Shaping a minibinder against FlgN

Our target is the FlgN protein from Marinospirillum: MSTNSTQAFKDLLLVAIGNLKKLLQVVEQEYQLLQTGASDAEELEALTEKKNQLLQQIEVDVDQRKEFLKTQDLNPDMDGLESFFASLPEANAAALRKGWNQLISLLEKIHQQNNINGRLINRALQHFDVLLNAMQETQGKVRVYHPSGGAGDLNIPRNLGKA

We start from this minibinder of 86 residues: MTEEEKEARLAELDEEGGKLFPRIVFSEPGTPEVKEATRRAIEILLEMLDLDPEVAQDMLRSERQFPVILQNSVRELNDRFFNGRR

Co-folded model of the target and the binder:
Amino acid sequence: MSTNSTQAFKDLLLVAIGNLKKLLQVVEQEYQLLQTGASDAEELEALTEKKNQLLQQIEVDVDQRKEFLKTQDLNPDMDGLESFFASLPEANAAALRKGWNQLISLLEKIHQQNNINGRLINRALQHFDVLLNAMQETQGKVRVYHPSGGAGDLNIPRNLGKA
Amino acid sequence: MTEEEKEARLAELDEEGGKLFPRIVFSEPGTPEVKEATRRAIEILLEMLDLDPEVAQDMLRSERQFPVILQNSVRELNDRFFNGRR
């Protein structure tokens, strides 16, 4: 209930919000890669590694918030969080609720962008599968179709291995 | 066609295809530009298939790997934070 507990939670919120802003930027960069289609594998690997590092850090942020609630003798859930806010002076609680609402808004934006990216990626994979099927039909072979990216049956006649 | 001519032609087709396939698969279908790019990409695939079927298939699989990596990344983010959100 002291200024110390208000400041401690605020600091946790600021770190978490910062990490979510970085994750949103990464998901938006992923969208740009999908739009241009010109990225090389190293750019893609670097972006994916950064996303994974941020996901790990955000899990740490969640754990730190839960541990904070436990130090206040509160449940590490939304009921505990609401009780923590209710224990504070009204101005302090209002400021922390504003930060919490910003955190939730960032999560919603990340979710929306991630779903957009997923739809574009699924369309790209479907298009490749259509092109692969067309190539195999030109060869006159029966195919085993695998829409999720595994190997298909590519029974193409081999005429020359060593020219 | 000599082996050197075949190799040179495969390199030309691979270069042109590498510019076209991402535009086709990541762009909105149905525009005249995407329809023409798709037609040209099929021509490239068919010519590469005639010259060397294994190279043609390897090129297509290579171009596919980027969306697969991204699909896994999108799925993992949803699984960690949004699917079955508590």

The site runs along the target's helices. The binder's third helix lies across it, from target L132 and F128 past I121 to K51 and L55. Its first helix meets target L34 and A124, and its second reaches target L131 and M135. Every structure and binding effect here is computed, and none is measured. Each mutant edits the binder and is compared with the running best, initially the starting design.

We begin with P53I+L60I, and predicted affinity falls sharply. Binder L60 sits against target F128, L131 and L132, while binder P53 has no consistent partner. The mutant cannot be placed reliably, so we have no new contacts to read. Either branching close to the backbone at 60 or losing the proline could be responsible.

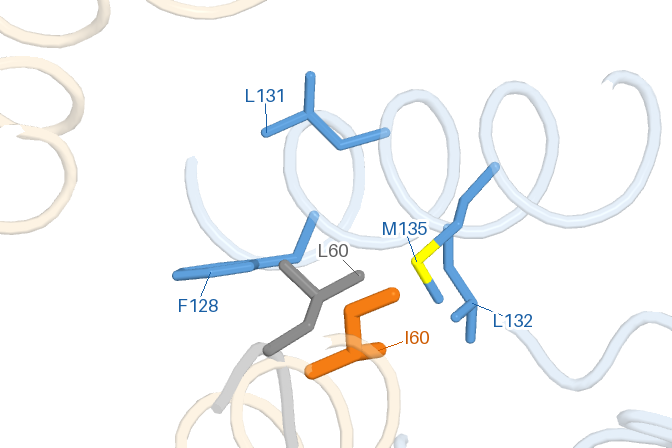
L60I is laid onto the earlier pose, with the old side chain gray, the new one orange and target F128, L131, L132 and M135 blue. Throughout, dashed lines are the polar contacts of just the one model drawn; the text follows the consensus of the predictions, so the two can differ.

Q57L+L60V is expected to enhance affinity greatly. Binder position 57 trades target L154 for M135. The smaller V60 keeps target F128, L131 and L132 and also reaches M135, while binder R61 picks up target L132. A snugger hydrophobic cluster around the methionine is a plausible reason, though we cannot divide the credit. Both edits go into the running best.

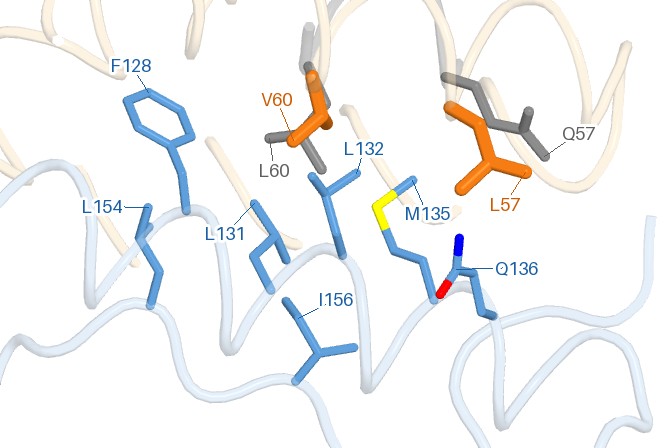
Q57L+L60V is shown with target F128, L131, L132, M135 and L154.

L49F+L77Y scores far below the running best. Binder L49 touches target M135, and binder L77 nestles among target L23, K51, I110 and N114. With aromatic rings in both places, no dependable arrangement emerges. Perhaps one or both are too bulky for the space a leucine fills.

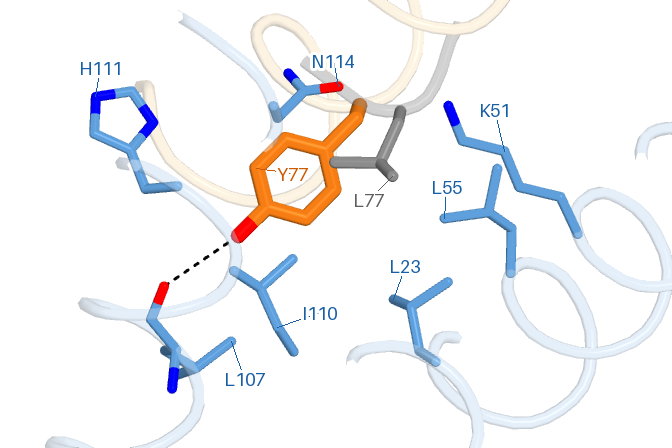
L77Y appears among target L23, K51, I110 and N114.

With L49E+V68I, predicted affinity drops steeply. The glutamate still touches target M135, and adds a hydrogen bond to target Q139 and a salt bridge to K141. Position 68 only grazes target L125 either way. But the binder shifts, and its F21 and L45 lose target F128 and L131, respectively. The new polar bonds may not repay that lost hydrophobic contact.

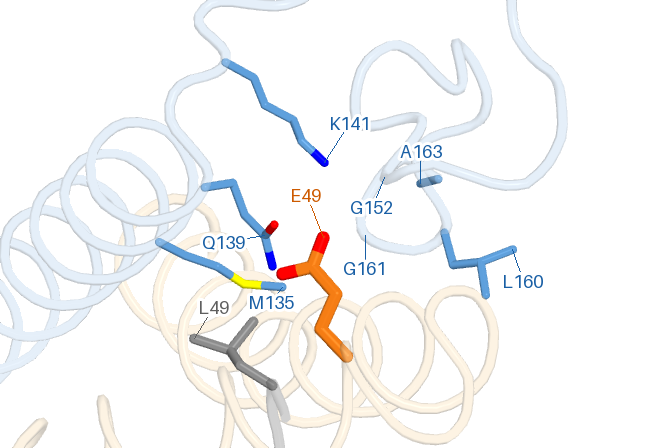
L49E is drawn with target M135, Q139 and K141.

I24V+L49G is expected to be a much weaker binder. V24 gains a backbone hydrogen bond to target H127, but glycine has no side chain to offer target M135. Binder V60 also lets go of target L131 and M135, which suggests that the whole cluster loosens.

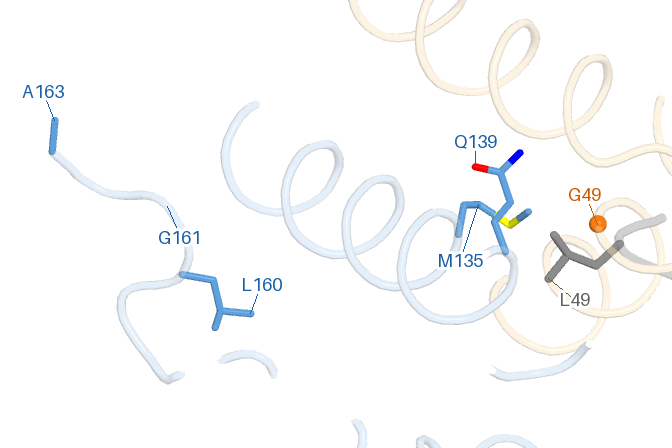
Target M135 and Q139 are shown around L49G.

Next, V25M+V60I is expected to hurt badly. Methionine keeps the valine's contacts with target A124 and F128, but now meets H127 through a backbone hydrogen bond. Isoleucine at 60 retains target M135 and loses F128, L131 and L132. Both mutants carrying I60 fare poorly, hinting at an awkward shape here, although neither tests it alone.

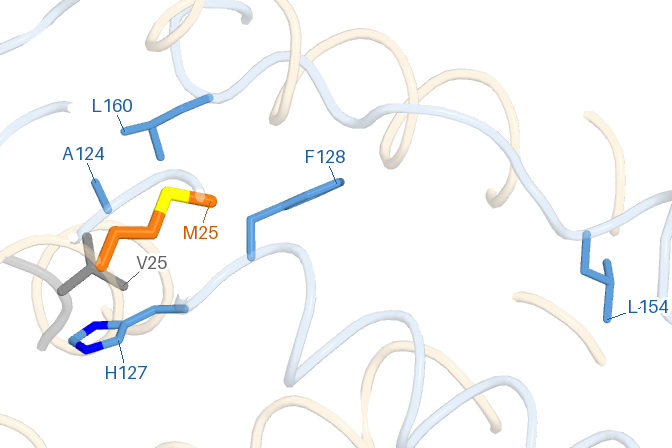
V25M is seen beside target A124, H127 and F128.

For P22L+L49G, predicted affinity falls a long way. Binder position 22 moves from target G37 to A41. Glycine again gives up target M135, and binder L45 loses target L131. The recurring glycine makes the missing leucine our likelier suspect.

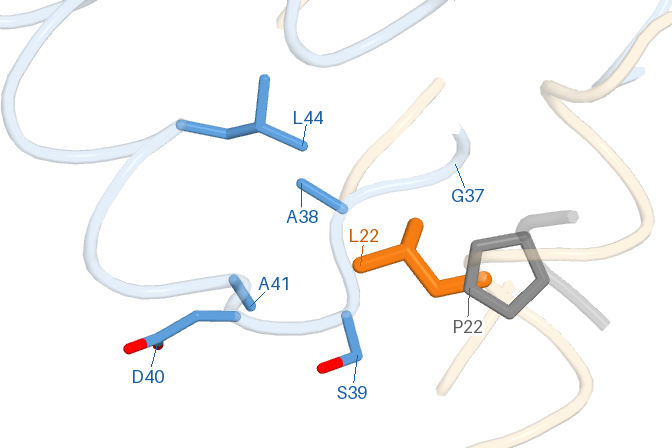
P22L is shown with target G37, A38 and A41.

L49E+F82Y is expected to reduce affinity substantially. Glutamate exchanges contact with target M135 for a hydrogen bond to Q139. Tyrosine keeps target H111 but loses the phenylalanine's contact with L107. The binder shifts, and its L57 also leaves target M135, so hydrophobic contact seems to suffer at both ends of the site.

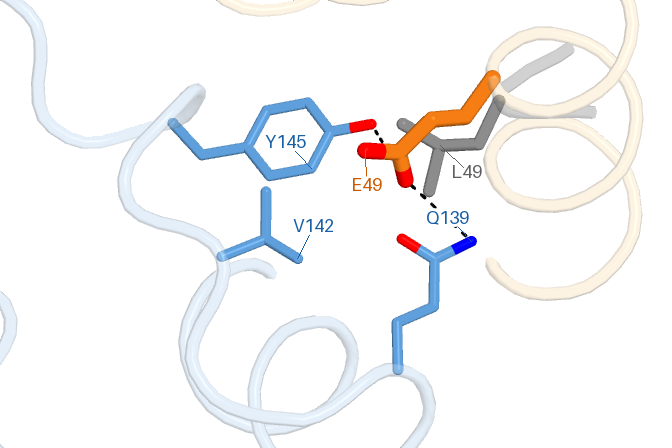
L49E appears with target Q139, V142 and Y145, the old binder laid onto the new pose.

R64K+V74A scores below the running best. Lysine preserves the arginine's contacts with target L125 and F128 and its salt bridge to D129. Alanine keeps the backbone hydrogen bond to target N114, but loses the valine's close fit against N114 and G118. That may be the cost, though binder F21 also slips off target F128.

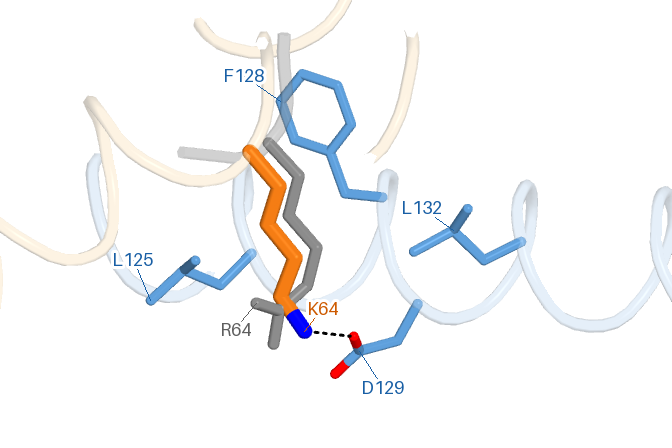
R64K is drawn beside target L125, F128 and D129.

With S27N+I42L, predicted affinity rises. Where serine only brushes target Q35 and R123, N27 forms a backbone hydrogen bond to R123. Position 42, previously without a regular partner, lightly meets target V130, L131 and A134. The binder resettles: its F21 gains target L34, G37 and A124, while its V25 loses target H127 and F128. The benefit may come from this overall seating as much as from either side chain. Both edits join the running best.

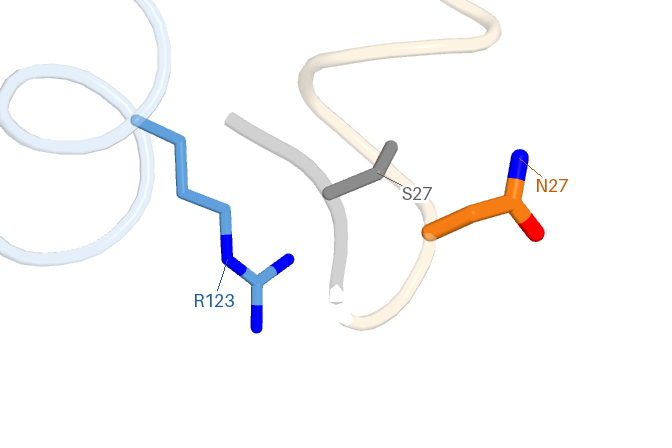
S27N is shown with target R123, the old binder laid onto the new pose.

F21S+R64F scores far below this new running best. Serine loses the phenylalanine's reach across target L34, G37, A124 and F128. At 64, the new ring still lies against target L125 and F128, but cannot make the salt bridge to D129. A hydrophobic patch and a charge pair go together, and either could matter.

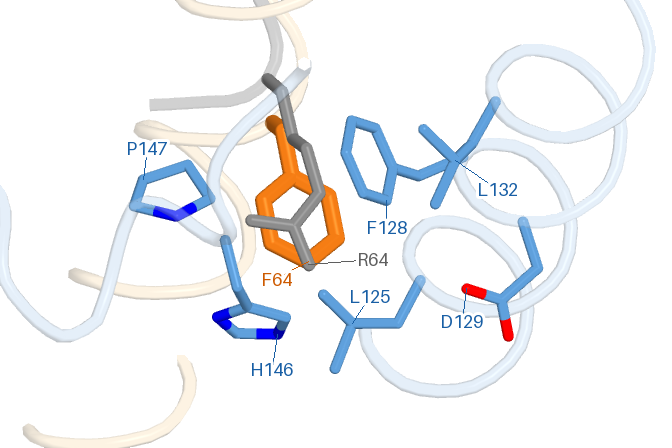
Target L125, F128 and D129 are drawn around R64F.

F26E+F82V is expected to be a weaker binder. Binder F26 rests against target Y31, L34, Q35 and L120, whereas glutamate keeps only Q35, with a hydrogen bond. Valine at 82 no longer reaches target L107, I110 and H111, and the binder shifts. Both rings probably fill surfaces that these replacements cover poorly.

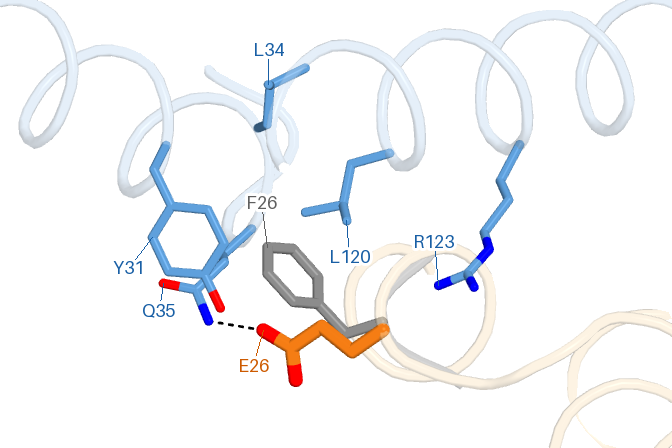
F26E appears with target Y31, L34, Q35 and L120.

F21V+L45V leaves predicted affinity essentially unchanged. V21 keeps only target F128, while V45 holds target L131 and M135 as leucine does. Gains elsewhere, including binder L42 against target L131, may compensate. So the ring at 21 looks dispensable here, and the fall with F21S+R64F may reflect losing contact at 21 entirely, or losing the arginine. We carry neither valine forward.

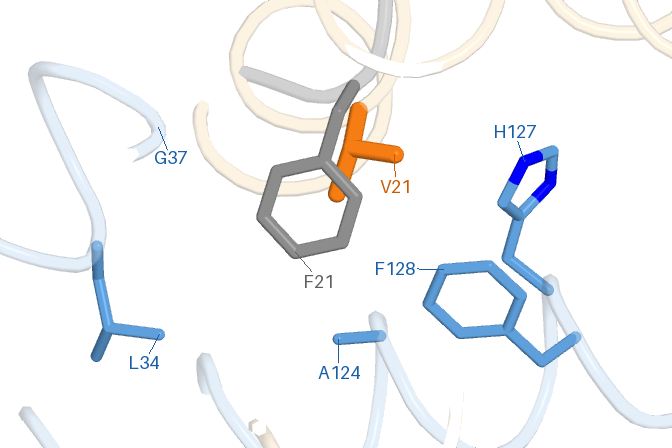
F21V is seen with target L34, G37, A124 and F128.

R61V+I69L is expected to reduce affinity sharply. Valine meets target L132 more closely than arginine does, but leucine at 69 loses the isoleucine's contact with target L44. Binder F21 also leaves target L34, G37 and A124. Since the previous mutant tolerates similar losses at 21, they are unlikely to be the whole explanation.

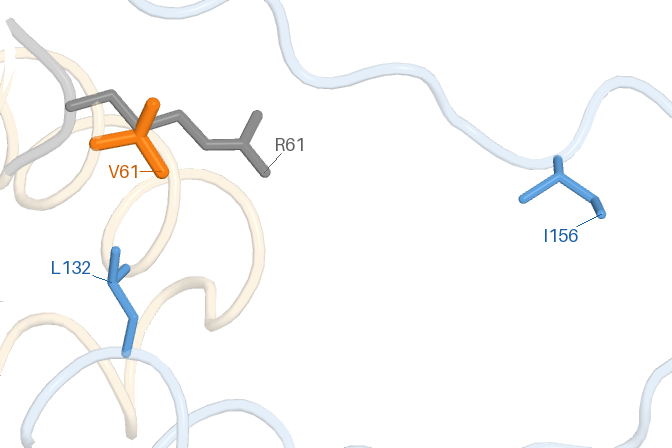
R61V is shown beside target L132 and I156.

With E54R+D58S, we see a large fall in predicted affinity. Neither position holds a lasting contact with the target, before or after, although contacts rearrange around binder F21 and P22. The contacts do not explain this result. Altered charge or helix stability is possible, but that is conjecture.

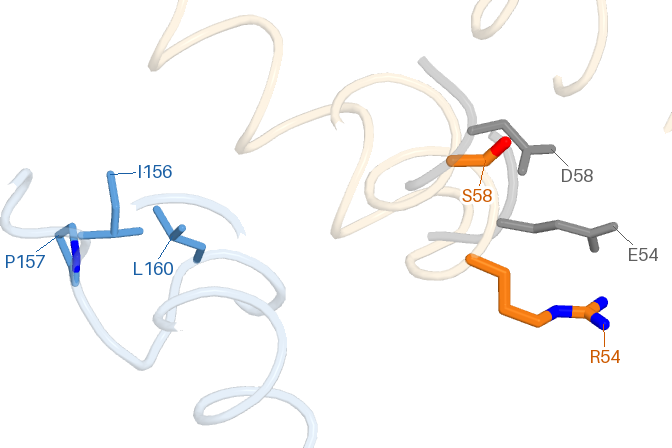
E54R+D58S is drawn with target I156, P157 and L160.

L57E+E63L is expected to hurt severely. In the running best, binder L57 touches target M135 and binder E63 lies against target F128. The mutant's placement is too uncertain to interpret. Putting a charge into the hydrophobic cluster could be costly, but we cannot separate that from the edit at 63.

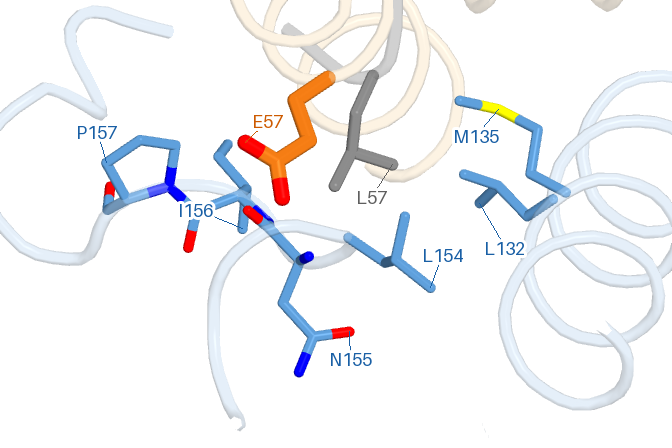
L57E is laid onto the earlier pose, with target L132, M135 and L154.

The overall best is therefore S27N+I42L+Q57L+L60V. It has a confidently modelled interface and is expected to be a much stronger binder than the start. Here is its sequence: MTEEEKEARLAELDEEGGKLFPRIVFNEPGTPEVKEATRRALEILLEMLDLDPEVALDMVRSERQFPVILQNSVRELNDRFFNGRR

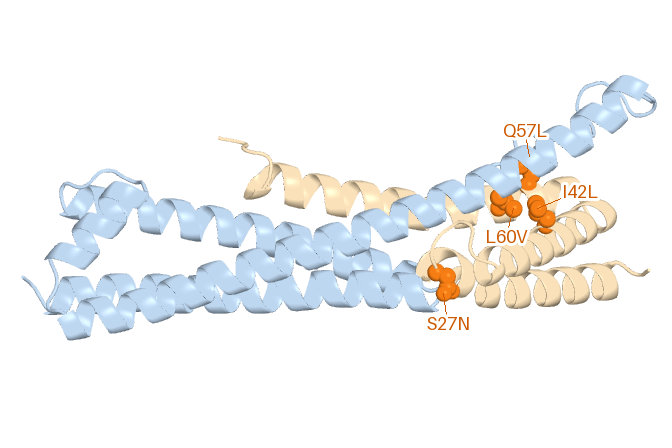
The whole final complex shows the target in pale blue and the binder in pale orange, with side chains changed from the start as orange spheres.

So what does this target want? The predictions favor aliphatic side chains around target L131, L132 and M135: leucines at binder positions 49 and 57, valine at 60, and leucine or valine at 45. Further along the third helix, they favor a positive side chain at 64 for target D129, valine at 74 against target N114 and G118, leucine at 77, and phenylalanine at 82 for target L107, I110 and H111. Binder F66, P67, L70 and F81 add hydrophobic contact, and binder R80 pairs with target E59, though these positions go untested.

Around the first helix, the predictions favor a hydrophobic residue at 21, a ring at 26, and a loop that meets target R123 through binder N27 and E28. They argue against glycine, glutamate or phenylalanine at 49, charge at 57 and isoleucine at 60, and for leaving binder E54, D58, R61 and I69 alone. Because every edit comes paired, these preferences remain inferences. Their common thread is that a new hydrogen bond or salt bridge is not expected to make up for a disturbed hydrophobic core.